# Shaping a minibinder against a Herbaspirillum calcium-binding protein

A tryptophan in a loop near the end of the target chain is the landmark of this site, lying alongside a loop phenylalanine and an alanine-rich helix. The target was a calcium-binding protein from Herbaspirillum, possibly a single domain of it, and the binder was a 69-residue miniprotein. All structures and outcomes here were computed, so every effect on binding is a prediction.

Target sequence: MLRGTVILGGGVDTLIGIENLGGTDAADRLVGDANDNRIEGYGGNDILSGGRGNDILIGGSGNDTYLYSAGDGKDILVDHDKTGRTDMLMLTDIDRTQLWFRHVDNDLQIDVLGTADQIRVKDWYVGGASGADNHIERIRTADGWTLYDSDVDKLVHAMAAFAPPEASQTRWTTGQVFLV

Starting binder: KNLSINVRFLKLNGKKVVSIEEHDIDSDDDKSMFIILGQVGKTVKILFESELTDEEFEEFLKKNGIEEL

Structure prediction before any mutation:
């Protein structure tokens, strides 16, 4: 069996070499490996990190934090908590100007410019643009900015005004300033 | 910073540009960072970036012939 879902008691739990991780209803810290992992926090205020690989992260109920770093690959976040909890996506080493926000099918897609790194928040748009049931409420970037989910959609619309940046463009600030 | 974002779709010399206003929601300051993005060739570039009041930004738009799209 290539799946190893382990439900651990309270406290901080770090498992390595297991493709599937399951937490408890306590606050858990779940850390994947370099393989494709499925990580589910269940209840409690959990910290989920997929590591490298293309991972599926499911916070569950509670105030969960998803950690994402450069090189983490293409991850899917599933945040179907209708209880009004405050979940956070924390970009540990990625700045705001490296991000490109897109509406793709029913999902929010966040591309890290110039790389293959991608974060897909499943069902972000289910229930309309103001339907916050499937939103991650806050996105924190490494350069100190915190974006609320309602403002993320404004950036999606702004960025949809342009053709996608070229693969060589690592930030949207690489141009001449109008009033230099 | 905890941001409030406002976006406007604008036109400069017949080309689509977008302004992004970033305001610190915890600030008592009446200034925001205003950023104008435009497509130049195959790249997206900051055409303007300055910390302004709403009134100063409106005067900038008028002075430069930048209109609502």
């Amino acid at each position: 069996m290539l799946r190893g879902t382990v439900i651990l008691g309270g406290g901080v739990d770090t498992l390595i070499g297991i493709e599937n991780l399951g937490g408890t209803d306590a606050a858990d810290r779940l850390v994947g490996d370099a393989n494709d992992n499925r990580i589910e926090g269940y209840g409690g205020n959990d910290i989920l990190s997929g590591g490298r690989g293309n991972d599926i992260l499911i916070g569950g109920s509670g105030n969960d934090t998803y950690l994402y770093s450069a090189g983490d690959g293409k991850d899917i976040l599933v945040d179907h908590d209708k209880t009004g909890r405050t979940d956070m996506l924390m970009l540990t080493d990625i700045d705001r100007t490296q991000l490109w926000f897109r509406h793709v099918d029913n999902d929010l897609q966040i591309d890290v410019l110039g790389t293959a790194d991608q974060i897909r928040v499943k069902d972000w748009y289910v229930g309309g643009a103001s339907g916050a049931d499937n939103h991650i409420e806050r996105i924190r970037t490494a350069d100190g900015w915190t974006l609320y989910d309602s403002d993320v959609d404004k950036l999606v619309h702004a960025m949809a005004a342009f053709a996608p940046p070229e693969a060589s463009q690592t930030r949207w600030t690489t141009g001449q300033v109008f009033l230099v | 910073k905890n941001l409030s974002i406002n976006v406007r779709f604008l036109k400069l010399n017949g080309k689509k540009v977008v302004s992004i206003e970033e305001h610190d929601i915890d600030s008592d300051d009446d200034k925001s960072m205003f950023i104008i993005l435009g497509q130049v060739g195959k790249t997206v570039k900051i055409l303007f970036e300055s910390e302004l009041t709403d009134e100063e930004f409106e005067e900038f738009l008028k002075k430069n012939g930048i209109e609502e799209l």

In the starting model, binder strand 1 paired with the target at G144 and T146, then ran along its helix from D151 to A161. Strands 2 to 4 covered target F162 and the landmark W172, while strand 4 and helix 1 reached F178 in the target's tail. Each design added binder mutations to the working design, the best one so far, and was compared with it.

## 1. V18A

V18A, in strand 2, was disfavored by the calculation. The valine had rested against target A158 and F162, and with alanine no reliable complex emerged. Removing its methyl groups probably left a gap over this nonpolar patch, so valine stayed.

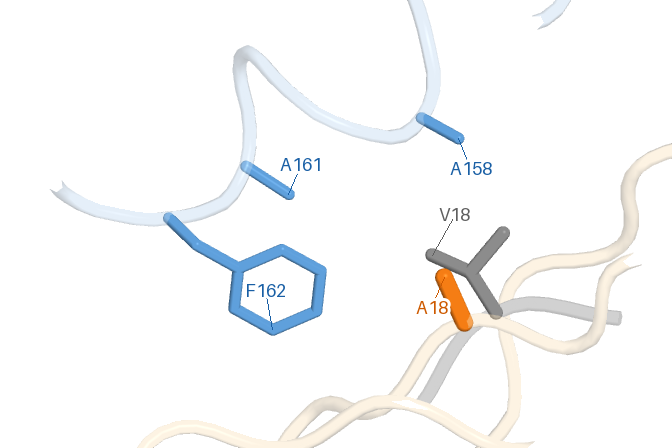
V18A near target A158, A161 and F162, with the old side chain gray, the new one orange and target residues blue. Dashes in these pictures mark polar contacts in a single prediction; a bond that most other predictions lack is treated as absent in the text.

## 2. N2L, S4W and I5S

The calculation disfavored N2L, S4W and I5S together, and they were dropped. In strand 1, N2 had touched target Y148, S4 had grazed D151, and I5 had packed against D151, K154 and L155. The variant's placement was uncertain. Lost isoleucine packing or an oversized tryptophan could be responsible, but neither was tested alone.

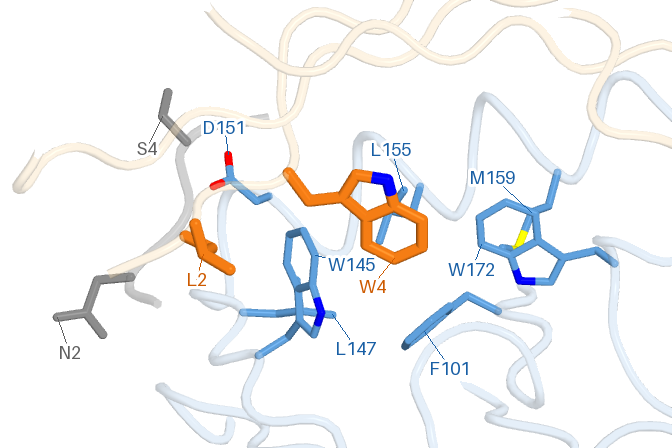
S4W and N2L overlaid on the earlier pose, near target W145, L147, D151 and L155.

## 3. K45H

K45H, in strand 4, made no appreciable difference to the calculation. Lysine had only brushed target W172 and T174, and histidine only brushed Q176, so neither seemed to contribute much. The working design kept lysine.

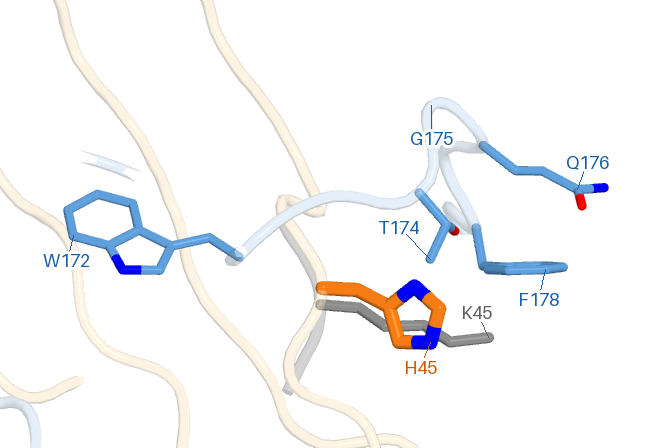
K45H beside target W172, T174, Q176 and F178.

## 4. V44I

V44I, also in strand 4, was favored and entered the working design. Isoleucine retained valine's packing on target W100 and F162 and its backbone hydrogen bond to Q169, while also reaching P165. Binder positions 44 and 46 gained backbone hydrogen bonds with target T173. The extra carbon may have filled the space better and helped seat the strand.

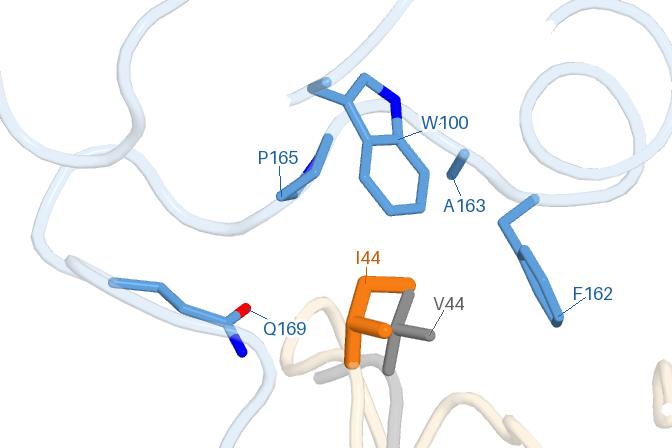
V44I among target W100, F162, P165 and Q169.

## 5. V7M

The calculation strongly disfavored V7M, in strand 1. Valine had lain against target K154 and A158, whereas methionine gave no dependable model of the complex. A short, branched side chain suits a strand and probably fitted this close approach to the helix better than a long, flexible one. Valine remained.

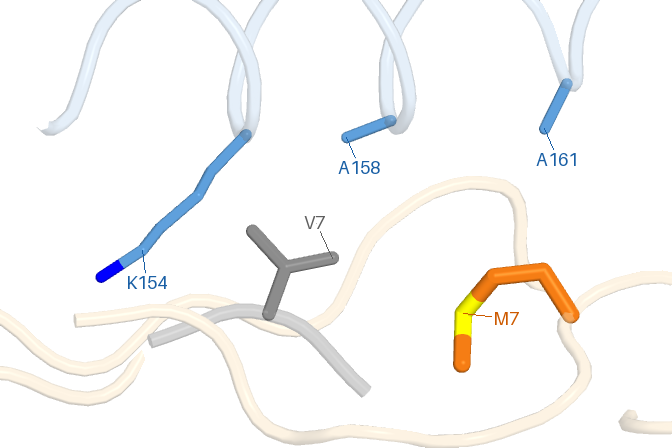
V7M overlaid on the earlier pose, facing target K154, A158 and A161.

## 6. L12F, I20V and I35V

Combining L12F, I20V and I35V, in strands 1, 2 and 3, was disfavored, and none was kept. Binder position 12 still met target F178 and position 20 still met L155, but position 35 lost its faint touch on R96. Strand 1 also gave up contacts with target T146, Y148 and L155. The smaller valines may have loosened the fit, though the phenylalanine could equally have contributed.

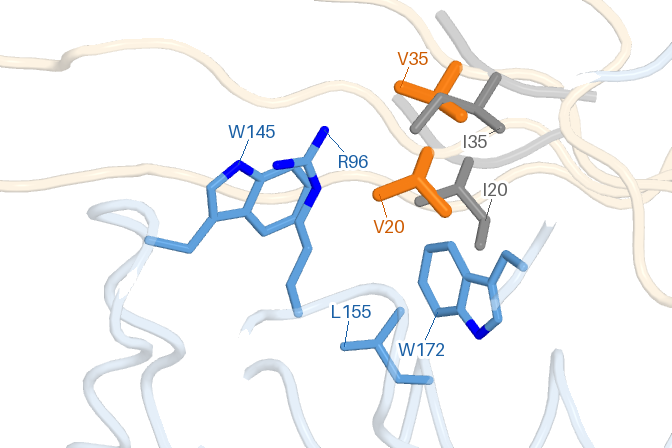
I20V and I35V with target R96, W145, L155 and W172.

## 7. I44K

I44K was heavily disfavored by the calculation. Isoleucine had nestled among target W100, F162 and P165, and the lysine variant could not be placed with confidence. Burying a charge among those rings would likely be costly, and the working design retained isoleucine.

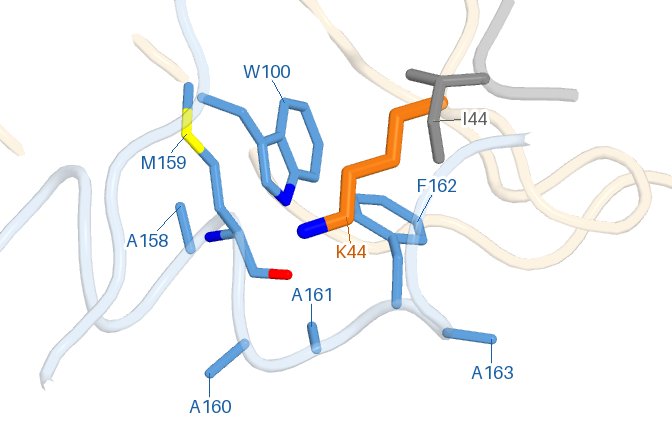
I44K overlaid on the earlier pose, near target W100, M159, F162 and A163.

## 8. L3P, L12Q and K45R

L3P, L12Q and K45R were strongly disfavored as a set and discarded. Binder L3 had packed on target W145 and paired with the T146 backbone, L12 had touched F178, and K45 had skimmed T173. No trustworthy pose remained. Proline lacks a backbone NH and disrupts strand pairing, making it a plausible cause, although its effect was not isolated.

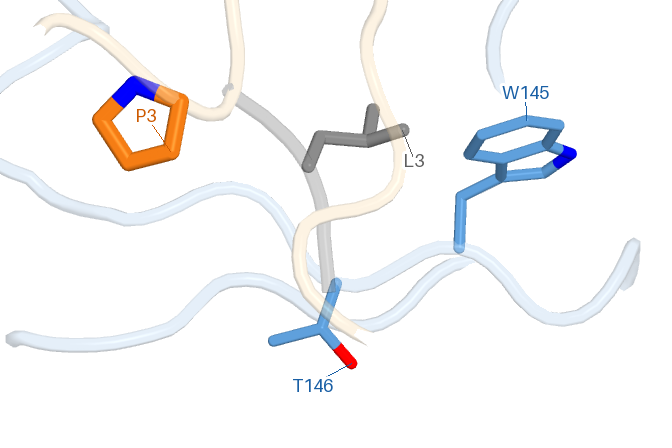
L3P overlaid on the earlier pose, next to target W145 and T146.

## 9. N64Q

The calculation strongly favored N64Q, in helix 1, and it was carried forward. Asparagine had leaned on target F178. Glutamine instead packed on L179 and V180 and hydrogen-bonded to the V180 backbone. Its added methylene apparently let the amide reach the very end of the target chain and secure it.

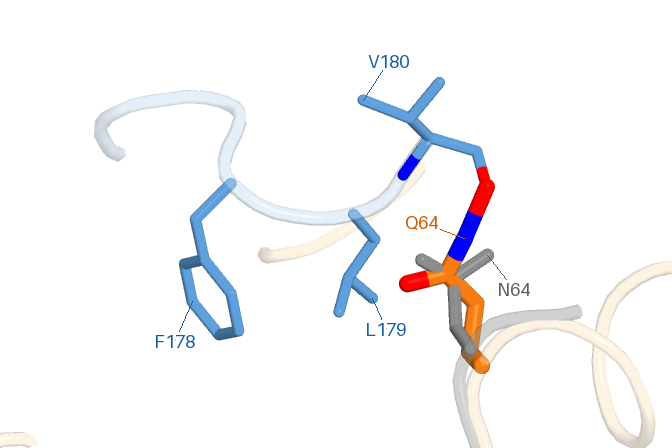
N64Q beside target F178, L179 and V180.

## 10. I35Y, I44T and I46F

Together, I35Y, I44T and I46F were favored, giving a new working design. Where binder I35 had scarcely reached target W172, tyrosine packed on W172 and T173 and hydrogen-bonded to R96. Binder T44 kept F162 and gained a hydrogen bond to the A163 backbone, giving up isoleucine's other contacts. Binder F46 kept W172 and added W100, but lost the backbone pairing with T173.

The aromatic rings may have taken over the tryptophan packing while threonine took a polar role. This comparison alone could not divide the credit.

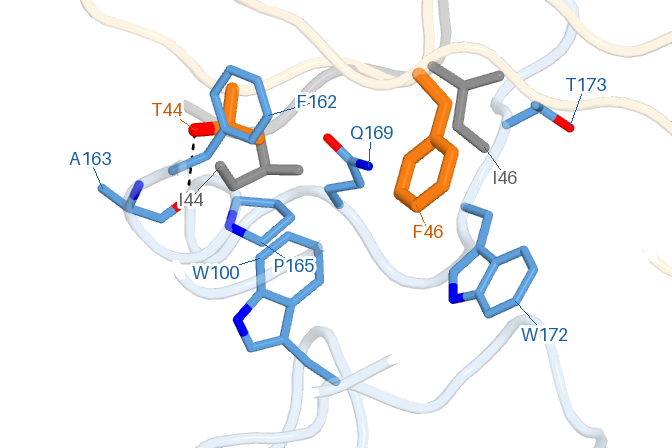
I44T and I46F, with the old binder overlaid on the new pose, among target W100, F162, A163 and W172.

## 11. L47Q

L47Q, in strand 4, was strongly disfavored, so leucine stayed. It had packed on target F178 and L179 and paired with the L179 backbone, but glutamine kept only F178. Binder V40, K45 and F60 also lost contacts with the tail, suggesting that the hydrophobic leucine helped hold that whole segment.

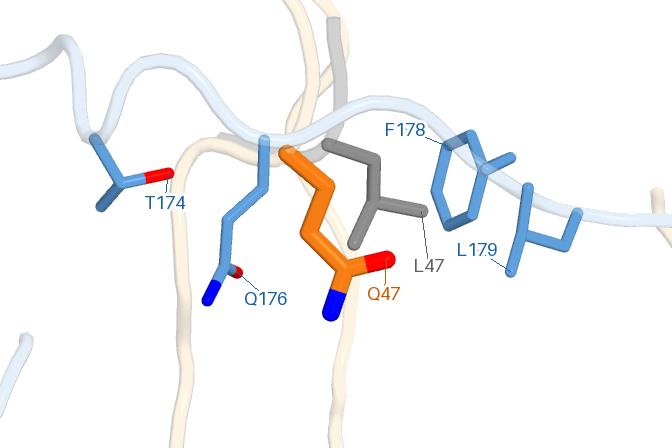
L47Q near target Q176, F178 and L179.

## 12. Y35H

The calculation disfavored Y35H by a wide margin. Tyrosine had linked target R96 with W172 and T173, while histidine yielded no convincing pose. The shorter, more polar side chain probably could not provide both the hydrogen bond and the packing. Tyrosine was retained.

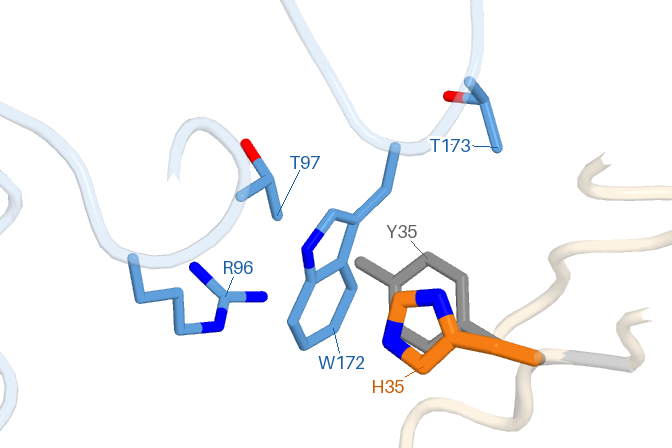
Y35H overlaid on the earlier pose, near target R96, W172 and T173.

## 13. T44V

T44V was strongly disfavored and set aside. Valine, nearly the same shape as threonine, still touched target F162 but had no hydroxyl for the A163 backbone. Binder L37 also lost target M159, and V40 and K45 lost F178. Valine had served here in the starting binder, so the hydroxyl's value may depend on the arrangement that came with Y35 and F46.

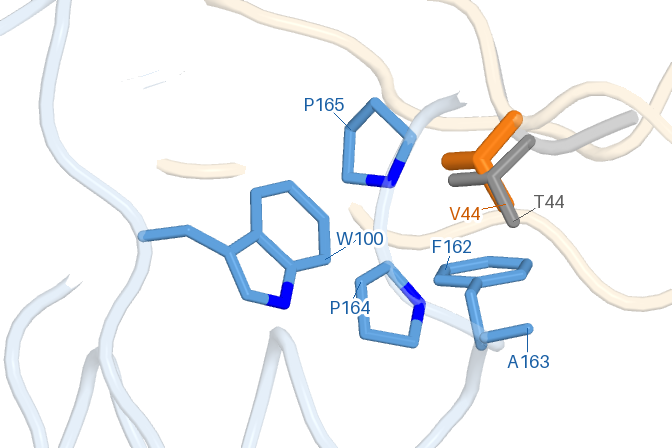
T44V beside target W100, F162, A163 and P165.

## 14. Q64Y

With Q64Y, the calculation favored the working design over the variant, and glutamine stayed. Tyrosine merely grazed target V180, losing the hydrogen bond to its backbone and the packing on L179. Binder F60 lost V180 too. Since the shorter asparagine also did less well, this position seemed to need both glutamine's reach and its amide.

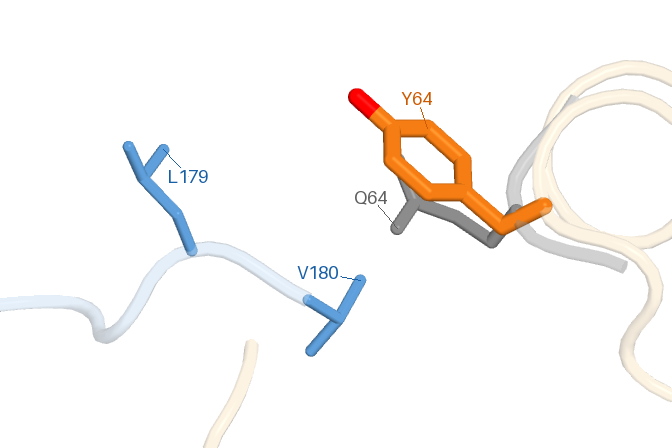
Q64Y next to target L179 and V180.

## 15. F46T

F46T was sharply disfavored by the calculation. Phenylalanine had spanned target W100 and W172, and with threonine the binding mode became uncertain. A small polar residue likely left both tryptophans poorly covered, so phenylalanine was kept.

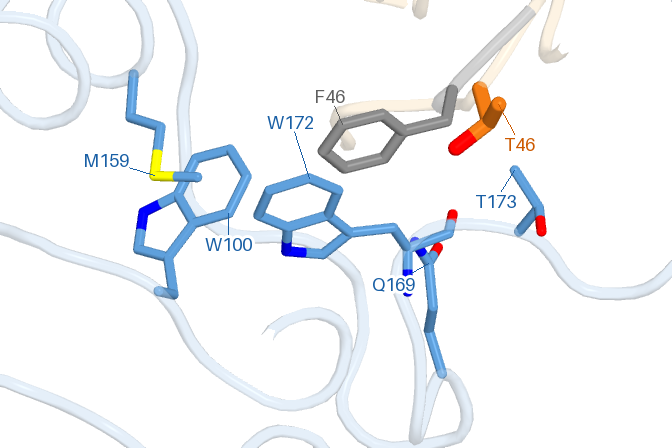
F46T overlaid on the earlier pose, near target W100, M159 and W172.

## 16. F9M

The calculation strongly disfavored F9M, in strand 1, and it was not adopted. Phenylalanine had lain against target H157, and methionine produced no reliable pose. A flat ring may suit histidine better than a flexible chain does, but that contact alone hardly explains so large an effect.

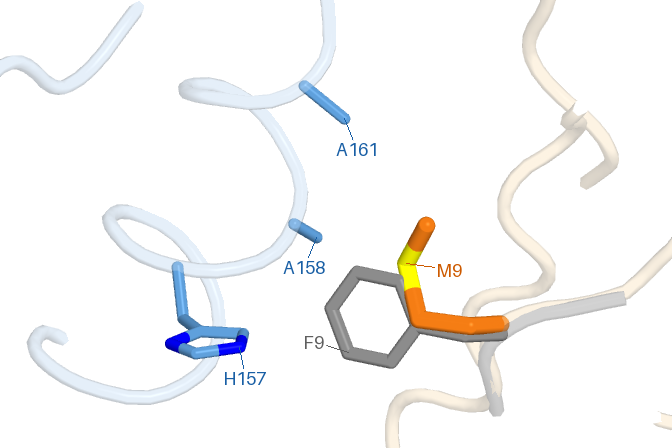
F9M overlaid on the earlier pose, facing target H157, A158 and A161.

## 17. I5F, L37M and K45A

The combination of I5F, L37M and K45A was strongly disfavored and left out. Binder F5 lost packing on target K154 and the backbone hydrogen bond to D151. In strand 3, M37 kept leucine's contacts and added target A158, while A45 barely reached F178, where lysine had packed. Binder Y35 also lost its bond to target R96. Larger side chains may have shifted the sheet, but no single mutation could be blamed.

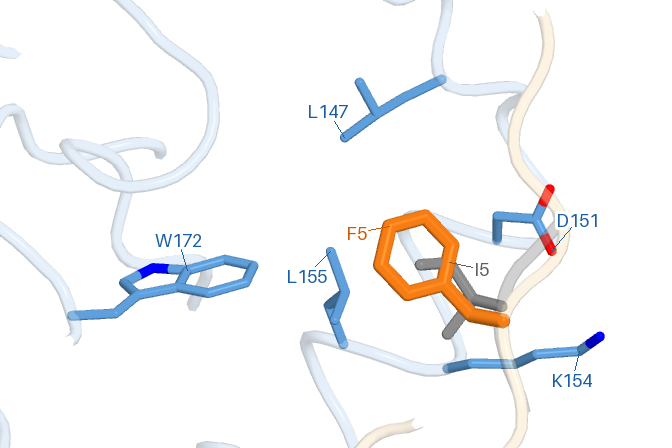
I5F among target L147, D151, K154 and L155.

## What this target wants from a binder

Design 10 was the best overall, carrying I35Y, V44T, I46F and N64Q relative to the start. The calculation strongly favored it over the starting binder and modelled its interface with confidence.

Final binder: KNLSINVRFLKLNGKKVVSIEEHDIDSDDDKSMFYILGQVGKTTKFLFESELTDEEFEEFLKKQGIEEL

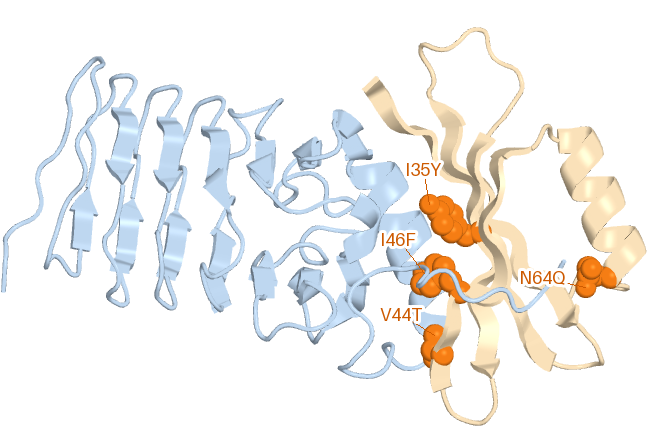
The final complex, with the target pale blue, the binder pale orange and side chains that differ from the start as orange spheres.

The predictions favored aromatic cover for the target's tryptophans: binder F46 across W100 and W172, and Y35 joining W172 to R96. Alongside them, binder position 44 was best served by threonine, touching target F162 and bonding to the A163 backbone. The target's tail called for a hydrophobic leucine at binder position 47 and a glutamine at 64 to reach the V180 backbone.

Along the target helix, the predictions favored valines at binder positions 7 and 18 and phenylalanine at 9. Binder L3, I5, I20 and L37 also carried the modelled interface, though they were changed only in combinations. The changes to avoid, by these predictions, were a charge at binder position 44, polar replacements at 46 or 47, shorter side chains at 18, 35 or 64, tyrosine at 64, methionine at 7 or 9, and probably proline where strand 1 pairs with the target.